# PqqD and a VHH: interface notes

The target is PqqD, the pyrroloquinoline quinone biosynthesis protein, a small protein that chaperones the precursor peptide PqqA. The binder is a nanobody (VHH) of 125 residues. No binding has been measured for anything on this page: the structures and the effects of every swap are computed predictions.

Target sequence, PqqD: MEELNTRLAQCYKKDDQLVSREIAGELILVPIRAHANELDSIFTLNETGAWIWEQLDGEKSLAEICSGLVSEFEVNTETAEQDLLEIIQNLEAIQAVVKV

Starting nanobody sequence: QVQLVESGGGLVQTGGSLRLSCAASGRTDGLFAVGWFRQAPGKEREFVSSILLRSDITFYANSVKGRFTISRDNAKNTVYLQMNSLKAEDTAVYYCAATRRPIVSVYRPEEYDYWGQGTQVTVSS

Modelled complex:
């Protein structure tokens, strides 16, 4: 397992093979090659997930995004770190983001 | 904890209609999505429909598009599935499911952490 400080120093950027649509603070992610009958290729992000997604520019570290998460959602740092890392892991698992 | 209770199942003839209800209770704040799944004997649980609770965006399996409608009543913490033009292949136990996960494929049953007990729908010819 990777240490927390090492993980938070990493930068991630969005994969360019996905399109996104924002509705009411939530997000729908669709791979560019998705077909109508490939429903399991469509992912939805709640308000927190959508906000994090918009911060992934390949330049901000996860530590910087975590600081923004704390201020934007008024959550404590430990909760923000846990939620951020969980969301990044999920986005990596579906190949939506790449480590820079 | 969230508790989900389905109701509205039963026996109906081909071409008929049923409305299923999924009543949620307990700690329902923060739920992201509610979905309907179904399972026929000897088959895997399959996606039917889902709704995102903040945005009201809806999703449907291809096999039910145009026949089924998902909706909700915020005041009652209840999600409905209106099933019209029922066919024999719609026979199954229907389950309501919910998730708080911030990122989901709403179609996958393993992405839902809370499940109801199921309600039987039987469509006879």
């Amino acid at each position: 397992m990777e240490e927390l400080n090492t993980r938070l120093a990493q930068c991630y950027k969005k994969d360019d093979q996905l399109v996104s649509r924002e509705i009411a603070g939530e997000l729908i992610l669709v791979p560019i090659r998705a077909h109508a009958n490939e429903l399991d290729s469509i992912f939805t992000l709640n308000e927190t997930g959508a906000w994090i997604w918009e911060q992934l520019d390949g330049e901000k570290s996860l530590a910087e995004i975590c600081s923004g998460l704390v201020s934007e959602f008024e959550v404590n740092t430990e909760t923000a770190e846990q939620d951020l890392l969980e969301i990044i892991q999920n986005l990596e698992a579906i190949q939506a983001v790449v480590k820079v | 904890q969230v508790q989900l209770v389905e109701s509205g199942g039963g026996l109906v003839q081909t071409g008929g209609s049923l409305r299923l209800s999924c009543a949620a209770s307990g700690r329902t704040d923060g739920l992201f999505a509610v979905g309907w799944f179904r399972q026929a004997p000897g088959k895997e649980r399959e996606f039917v429909s889902s709704i995102l609770l903040r945005s009201d965006i809806t999703f449907y399996a291809n096999s039910v598009k145009g026949r089924f409608t998902i909706s909700r009543d915020n005041a009652k913490n209840t999600v409905y599935l209106q099933m019209n033009s029922l066919k024999a292949e719609d026979t199954a136990v229907y389950y309501c499911a919910a998730t708080r996960r911030p990122i989901v494929s709403v179609y996958r049953p393993e992405e839902y952490d809370y499940w109801g007990q199921g309600t039987q729908v039987t469509v006879s010819s």

Numbering runs sequentially along each chain, so the nanobody positions are not Kabat or IMGT numbers.

## How the starting design sits

All three CDRs of the nanobody meet PqqD in the model. CDR1 contributes F32, which lies against target residues E26, T44, L45 and N46. From CDR2, L52 and F59 both rest on target T44, I57 reaches I23 and I28, S55 hydrogen-bonds to E26, and R54 forms a salt bridge with E47 while also touching E26.

CDR3 covers the rest. The backbones of P102 and V104 hydrogen-bond with target N46 and T44. I103 nestles among L45, I87 and L91, P102 also meets I87, and S105 touches F43. Further along, Y107 lies on L39 and I42, and R108 on D40. Each mutant below is compared with the parent sequence, meaning the best design so far.

## CDR2 beside target E26 and T44

The first mutant carries S55->K, and it underperforms the parent sequence in silico. S55 is a small polar residue that hydrogen-bonds to target E26. Lysine has the charge to attract an acidic partner, but the model finds no placement for it that can be trusted. Its much greater size may be the problem. The parent sequence keeps S55.

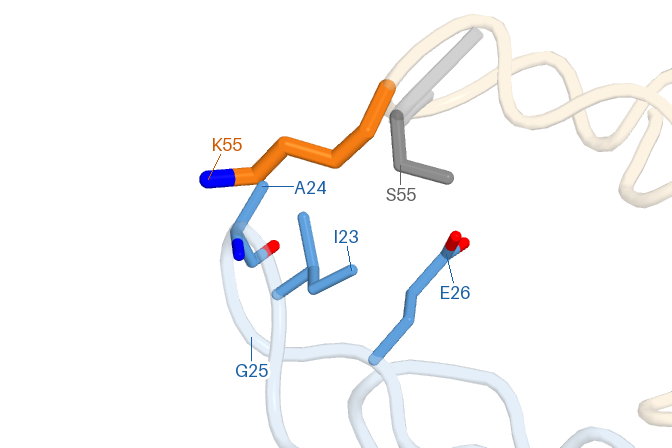
S55->K in close-up, laid onto the earlier pose, with the old side chain in gray, the new one in orange and target residues I23, A24, G25 and E26 in blue. Each close-up shows one of several predicted models, with close polar atoms joined by dashes; the text follows the consensus of the predictions, so the two can differ.

The next mutant tries S55->M at the same position. Predicted binding is reduced here too. Methionine is long and nonpolar, so its side chain offers no replacement for serine's hydrogen bond to E26, and again its position is uncertain. S55 stays.

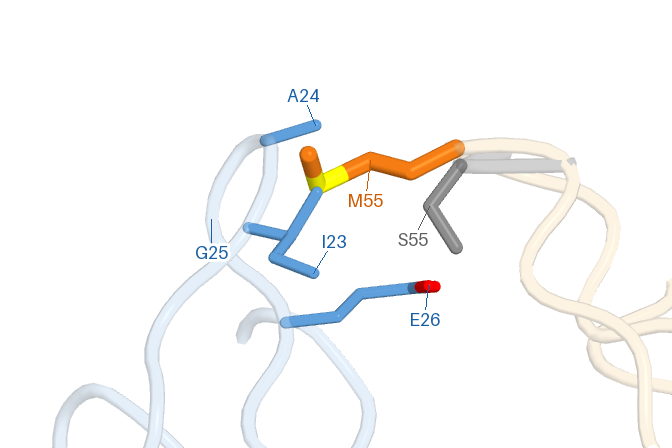
S55->M in close-up, laid onto the earlier pose near target residues I23, A24, G25 and E26.

With L52->F, predicted affinity decreases sharply. L52 sits against target T44 in the parent sequence, whereas the phenylalanine has no reliable modelled position. A bulkier aromatic ring probably suits this spot less well than leucine, although the contacts alone don't show why the drop is so large. L52 is retained.

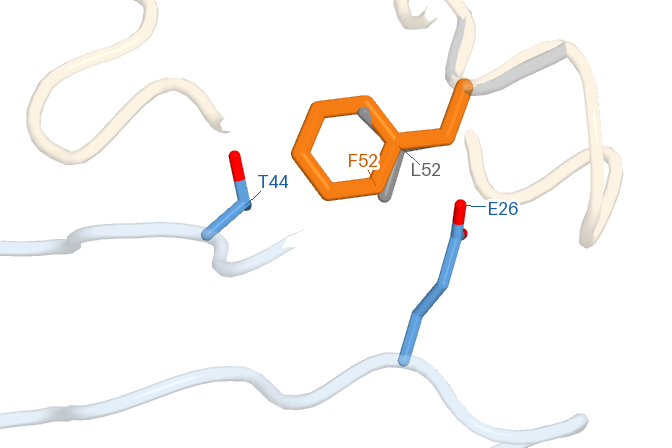
L52->F in close-up, laid onto the earlier pose, with target residues E26 and T44.

S55->Y returns to the serine position with an aromatic residue, and it is predicted to be strongly deleterious. Tyrosine keeps a hydroxyl group, yet no dependable contact with E26 emerges. K, M and Y differ in charge and polarity but are all much larger than serine, which suggests that size matters here. The parent sequence is still the starting design.

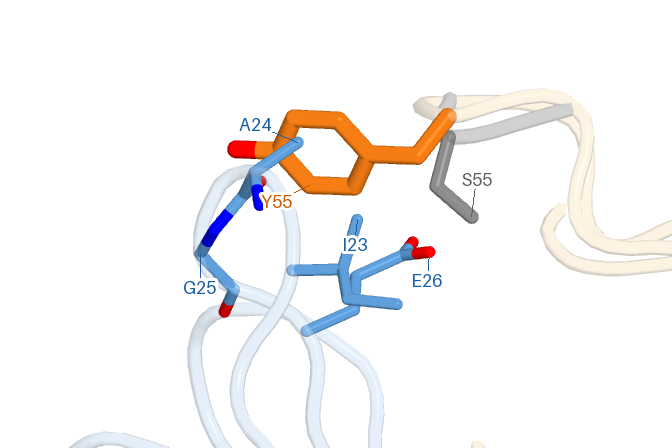
S55->Y in close-up, laid onto the earlier pose near target residues I23, A24, G25 and E26.

## CDR3 along target L39 to L45

The swap Y107->M, near the far end of CDR3, is predicted to improve binding. Y107 lies on target L39 and I42; M107 keeps L39, gives up I42 and touches D40 instead. The nanobody's framework residue F47 also gains contact with L39. A slimmer, nonpolar side chain may leave room for that extra contact. M107 is carried forward in the new parent sequence.

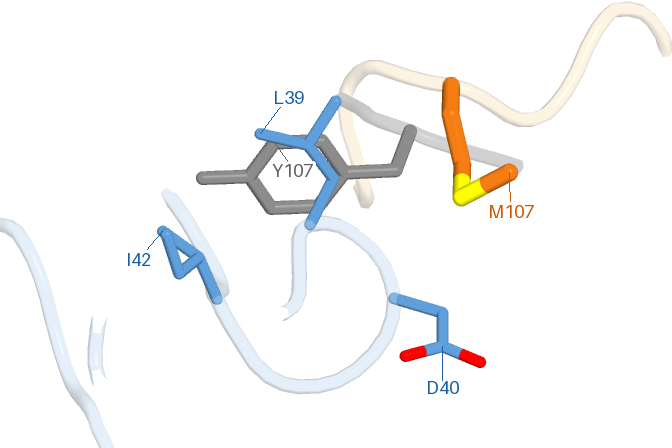
Y107->M in close-up, with target residues L39, D40 and I42.

A double mutant combines I103->N and V104->T, and it falls far below the parent sequence in silico. I103 is surrounded by target L45, I87 and L91, while V104 hydrogen-bonds to T44 through its backbone. Neither new residue has a contact that can be read with confidence. Placing polar asparagine among those nonpolar residues is a likely cost, but the two swaps come together and their shares can't be separated. Both original residues remain.

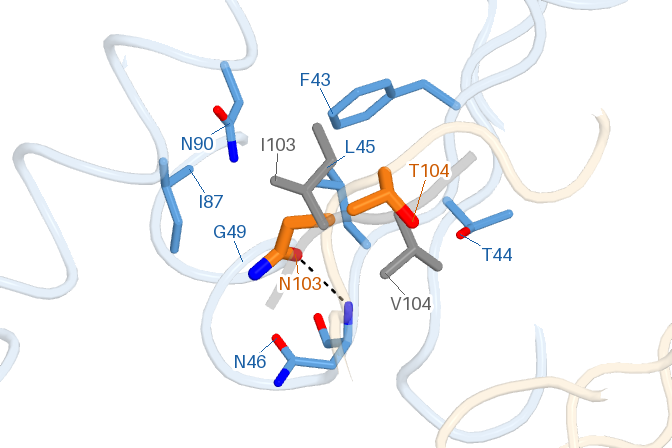
I103->N and V104->T in close-up, with target residues including F43, T44, L45, I87 and N90.

## CDR2 and CDR1 over the target strands

L52->N puts a polar side chain where leucine meets target T44. Predicted binding is greatly reduced, and the asparagine has no settled position in the model. Losing leucine's nonpolar surface is a plausible cause. Phenylalanine is nonpolar and also does badly here, so polarity can't be the whole story; leucine's particular size seems to count as well. L52 stays in place.

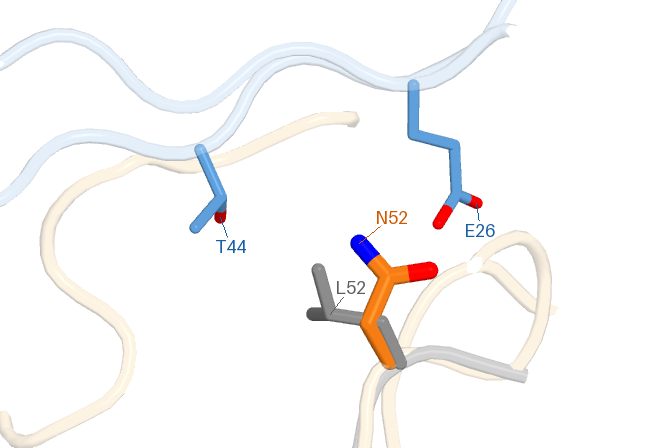
L52->N in close-up, laid onto the earlier pose, with target residues E26 and T44.

In CDR1, F32->K is predicted to impair binding severely. F32 spreads over target E26, T44, L45 and N46, a broad set of contacts for one side chain. Lysine could in principle attract E26, but the model gives it no clear partner. The likely loss is the aromatic surface, which a charged chain doesn't replace. The parent sequence keeps F32.

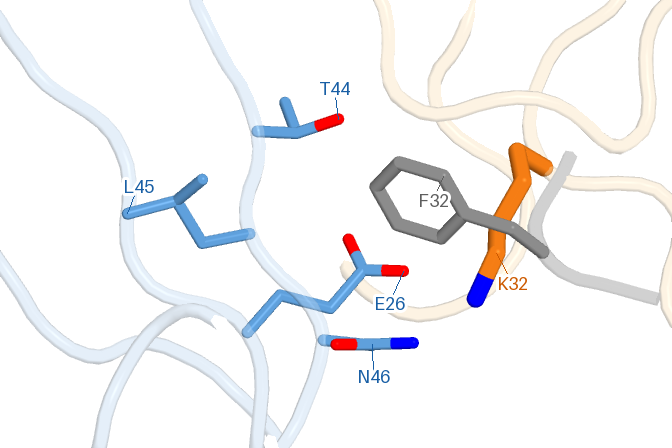
F32->K in close-up, with target residues E26, T44, L45 and N46.

F59->S cuts a large aromatic residue down to a small polar one, and the mutant underperforms by a wide margin in silico. In the current parent sequence F59 touches target L39 as well as T44. Serine is probably too small to cover both, and no firm contact is seen for it. F59 is kept.

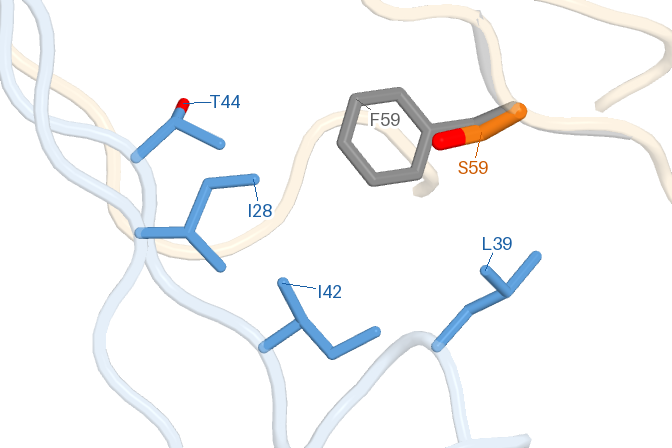
F59->S in close-up, laid onto the earlier pose, with target residues I28, L39, I42 and T44.

## The CDR3 backbone and its neighbors

V104->G removes a side chain from the middle of CDR3 and is predicted to be highly deleterious. The recorded hydrogen bonds between V104 and target T44 come from the valine's backbone, which glycine also has, so the contacts don't explain the result directly. In the mutant those bonds are no longer modelled with confidence. V104 remains.

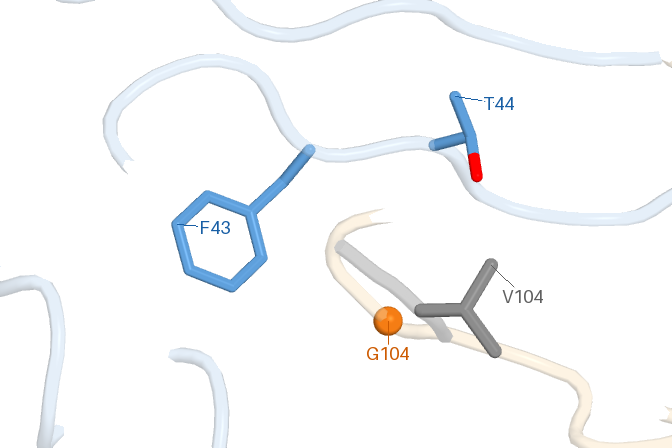
V104->G in close-up, with target residues F43 and T44.

Two positions earlier, P102->L gives a mutant that outperforms the parent sequence in silico. The backbone hydrogen bond with target N46 survives. Where P102 touches only I87, L102 reaches I87, N46, T48, G49 and D83. The larger nonpolar side chain plausibly gains by covering more of the target. The new parent sequence carries L102 together with M107.

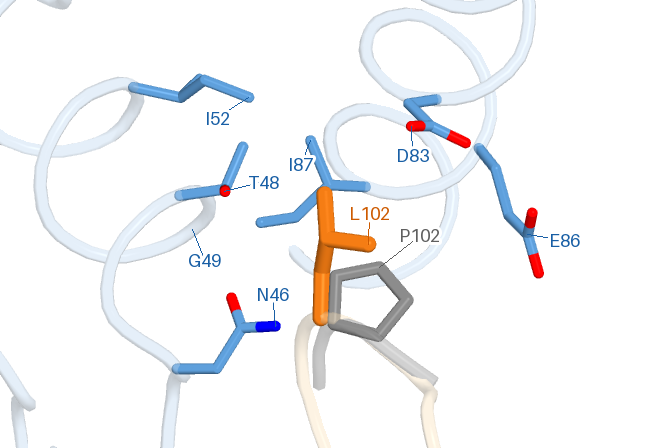
P102->L in close-up, with target residues including N46, T48, G49, D83 and I87.

R100->E reverses a charge at the edge of CDR3, and predicted binding is essentially unchanged. Both the arginine and the glutamate make only marginal contact with target N46. With so little contact, the charge probably has little to act on. R100 stays.

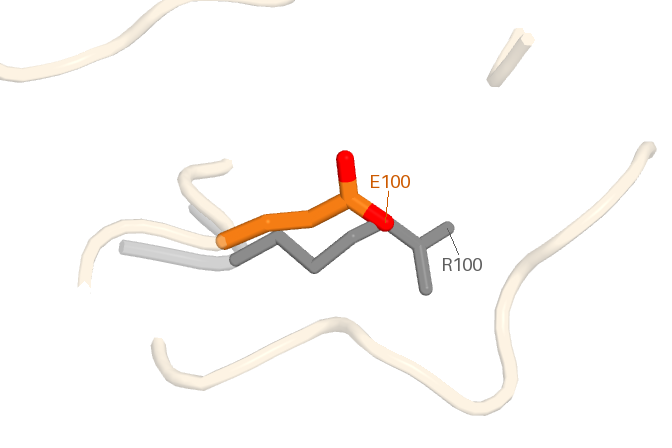
R100->E in close-up, where no target residue is close enough to be drawn.

## CDR2 R54 and the target's acidic residues

R54->E also reverses a charge, this time beside target E26 and E47. Predicted affinity decreases. R54 touches E26 and forms a salt bridge with E47; E54 loses the salt bridge and only grazes E26. Like charges near each other are the probable cause. Elsewhere, L102 loses its contact with G49. The parent sequence keeps R54.

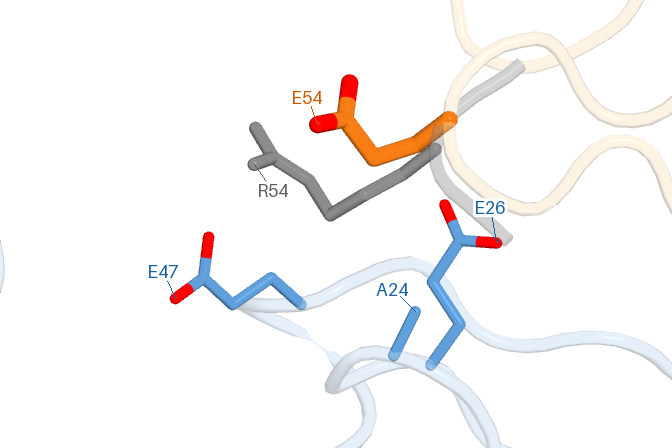
R54->E in close-up, with target residues A24, E26 and E47.

## CDR3 from target D83 to D40

Another double mutant pairs I103->L with S105->R, and it is predicted to improve binding greatly. L103 stays among nonpolar target residues, keeping L45 and I87, gaining L91 and losing F43 and N90. R105 keeps F43 and adds a salt bridge with D40, and the nanobody's unchanged R108 now forms one with D40 too. The new positive charge beside an acidic residue is a reasonable explanation, but neither swap is tested alone. Both join L102 and M107 in the parent sequence.

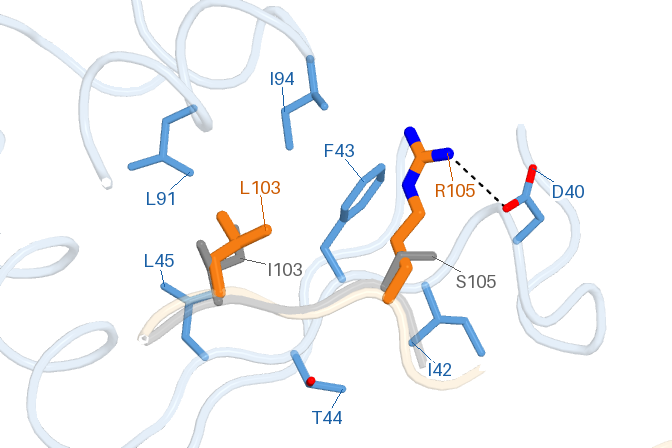
I103->L and S105->R in close-up, with target residues including D40, F43, L45 and L91.

L102->P restores the original proline in this new setting, and predicted binding is reduced. The backbone hydrogen bond with target N46 persists, but the side chain now meets only I87, with N46, T48, G49 and D83 all lost. This mirrors the earlier P102->L swap and again suggests that the larger side chain is worth having. L102 stays.

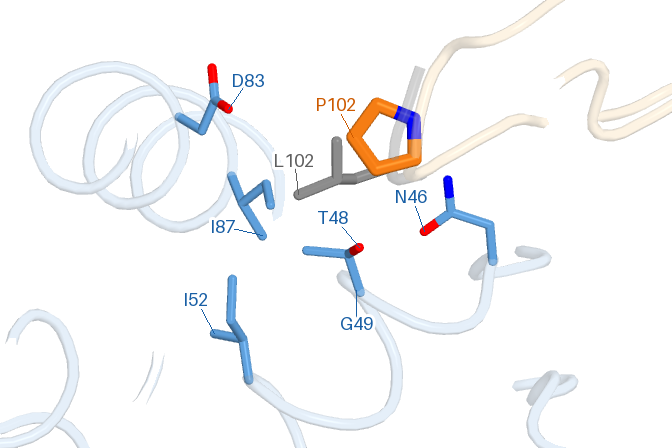
L102->P in close-up, with target residues including N46, T48, G49, D83 and I87.

L102->H is predicted to be neutral. Histidine keeps the backbone hydrogen bond and most of leucine's contacts, losing G49, and it adds hydrogen bonds to target N46 and D83. Meanwhile L103 loses its contact with I87. These polar gains may roughly offset the losses. The parent sequence retains L102.

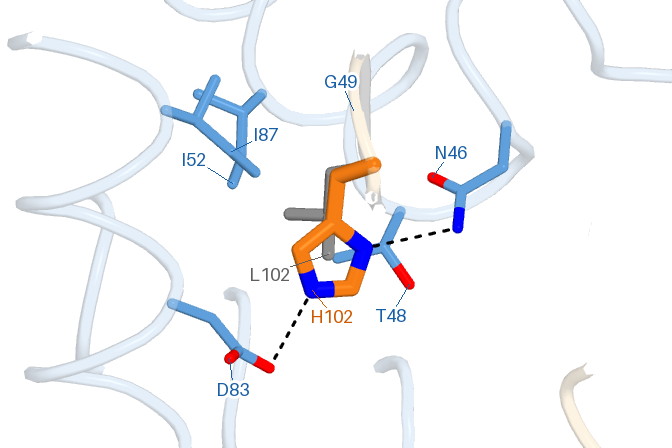
L102->H in close-up, with target residues including N46, T48, G49, D83 and I87.

## CDR2 L52 and F59 together

The pair L52->Q and F59->W is predicted to impair binding severely. On paper the contacts look generous: Q52 still touches target T44 and gains a hydrogen bond to E26, while W59 keeps L39, I42 and T44 and adds I28. The one recorded loss is the backbone hydrogen bond from S55 to E26, which seems too little to account for so large a drop. The contacts leave this result unexplained, and the two swaps can't be judged separately. Neither is adopted.

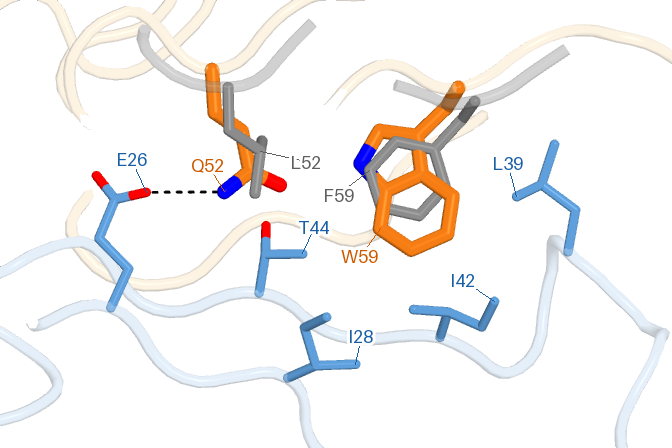
L52->Q and F59->W in close-up, with target residues E26, I28, L39, I42 and T44.

## The best design

The best design overall is the last parent sequence, with P102->L, I103->L, S105->R and Y107->M. It outperforms the starting design by a wide margin in silico, and its interface is modelled with confidence.

Final nanobody sequence: QVQLVESGGGLVQTGGSLRLSCAASGRTDGLFAVGWFRQAPGKEREFVSSILLRSDITFYANSVKGRFTISRDNAKNTVYLQMNSLKAEDTAVYYCAATRRLLVRVMRPEEYDYWGQGTQVTVSS

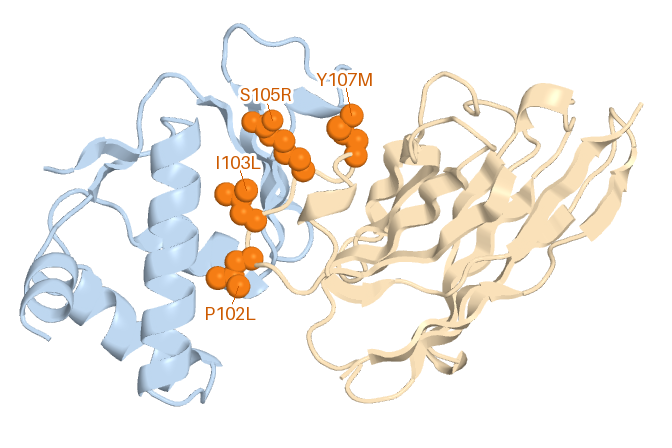
The whole final complex, with the target in pale blue, the nanobody in pale orange and the side chains that differ from the start as orange spheres.

## What PqqD wants from a binder

Over target T44 and L39, the predictions favor nonpolar side chains of particular sizes. Leucine at 52 is preferred to phenylalanine and asparagine, and phenylalanine at 59 to serine. Glutamine at 52 and tryptophan at 59 fail only as a pair, so neither is ruled out alone. F32 in CDR1 is best left aromatic rather than changed to lysine.

Near the target's acidic residues, charge and size both matter. A positive residue at 54 suits E26 and E47, and a negative one there is best avoided. Position 55 favors small, polar serine over much larger residues, even a positively charged one.

In CDR3, position 102 rewards a side chain that reaches from N46 to D83 and I87: leucine is favored over proline, and histidine does about as well. Position 103 faces nonpolar residues and probably wants to be nonpolar, while arginine at 105 probably helps through D40, though both inferences rest on paired swaps. Valine at 104 is favored over glycine. Methionine at 107 is preferred to tyrosine, and position 100 appears to matter little.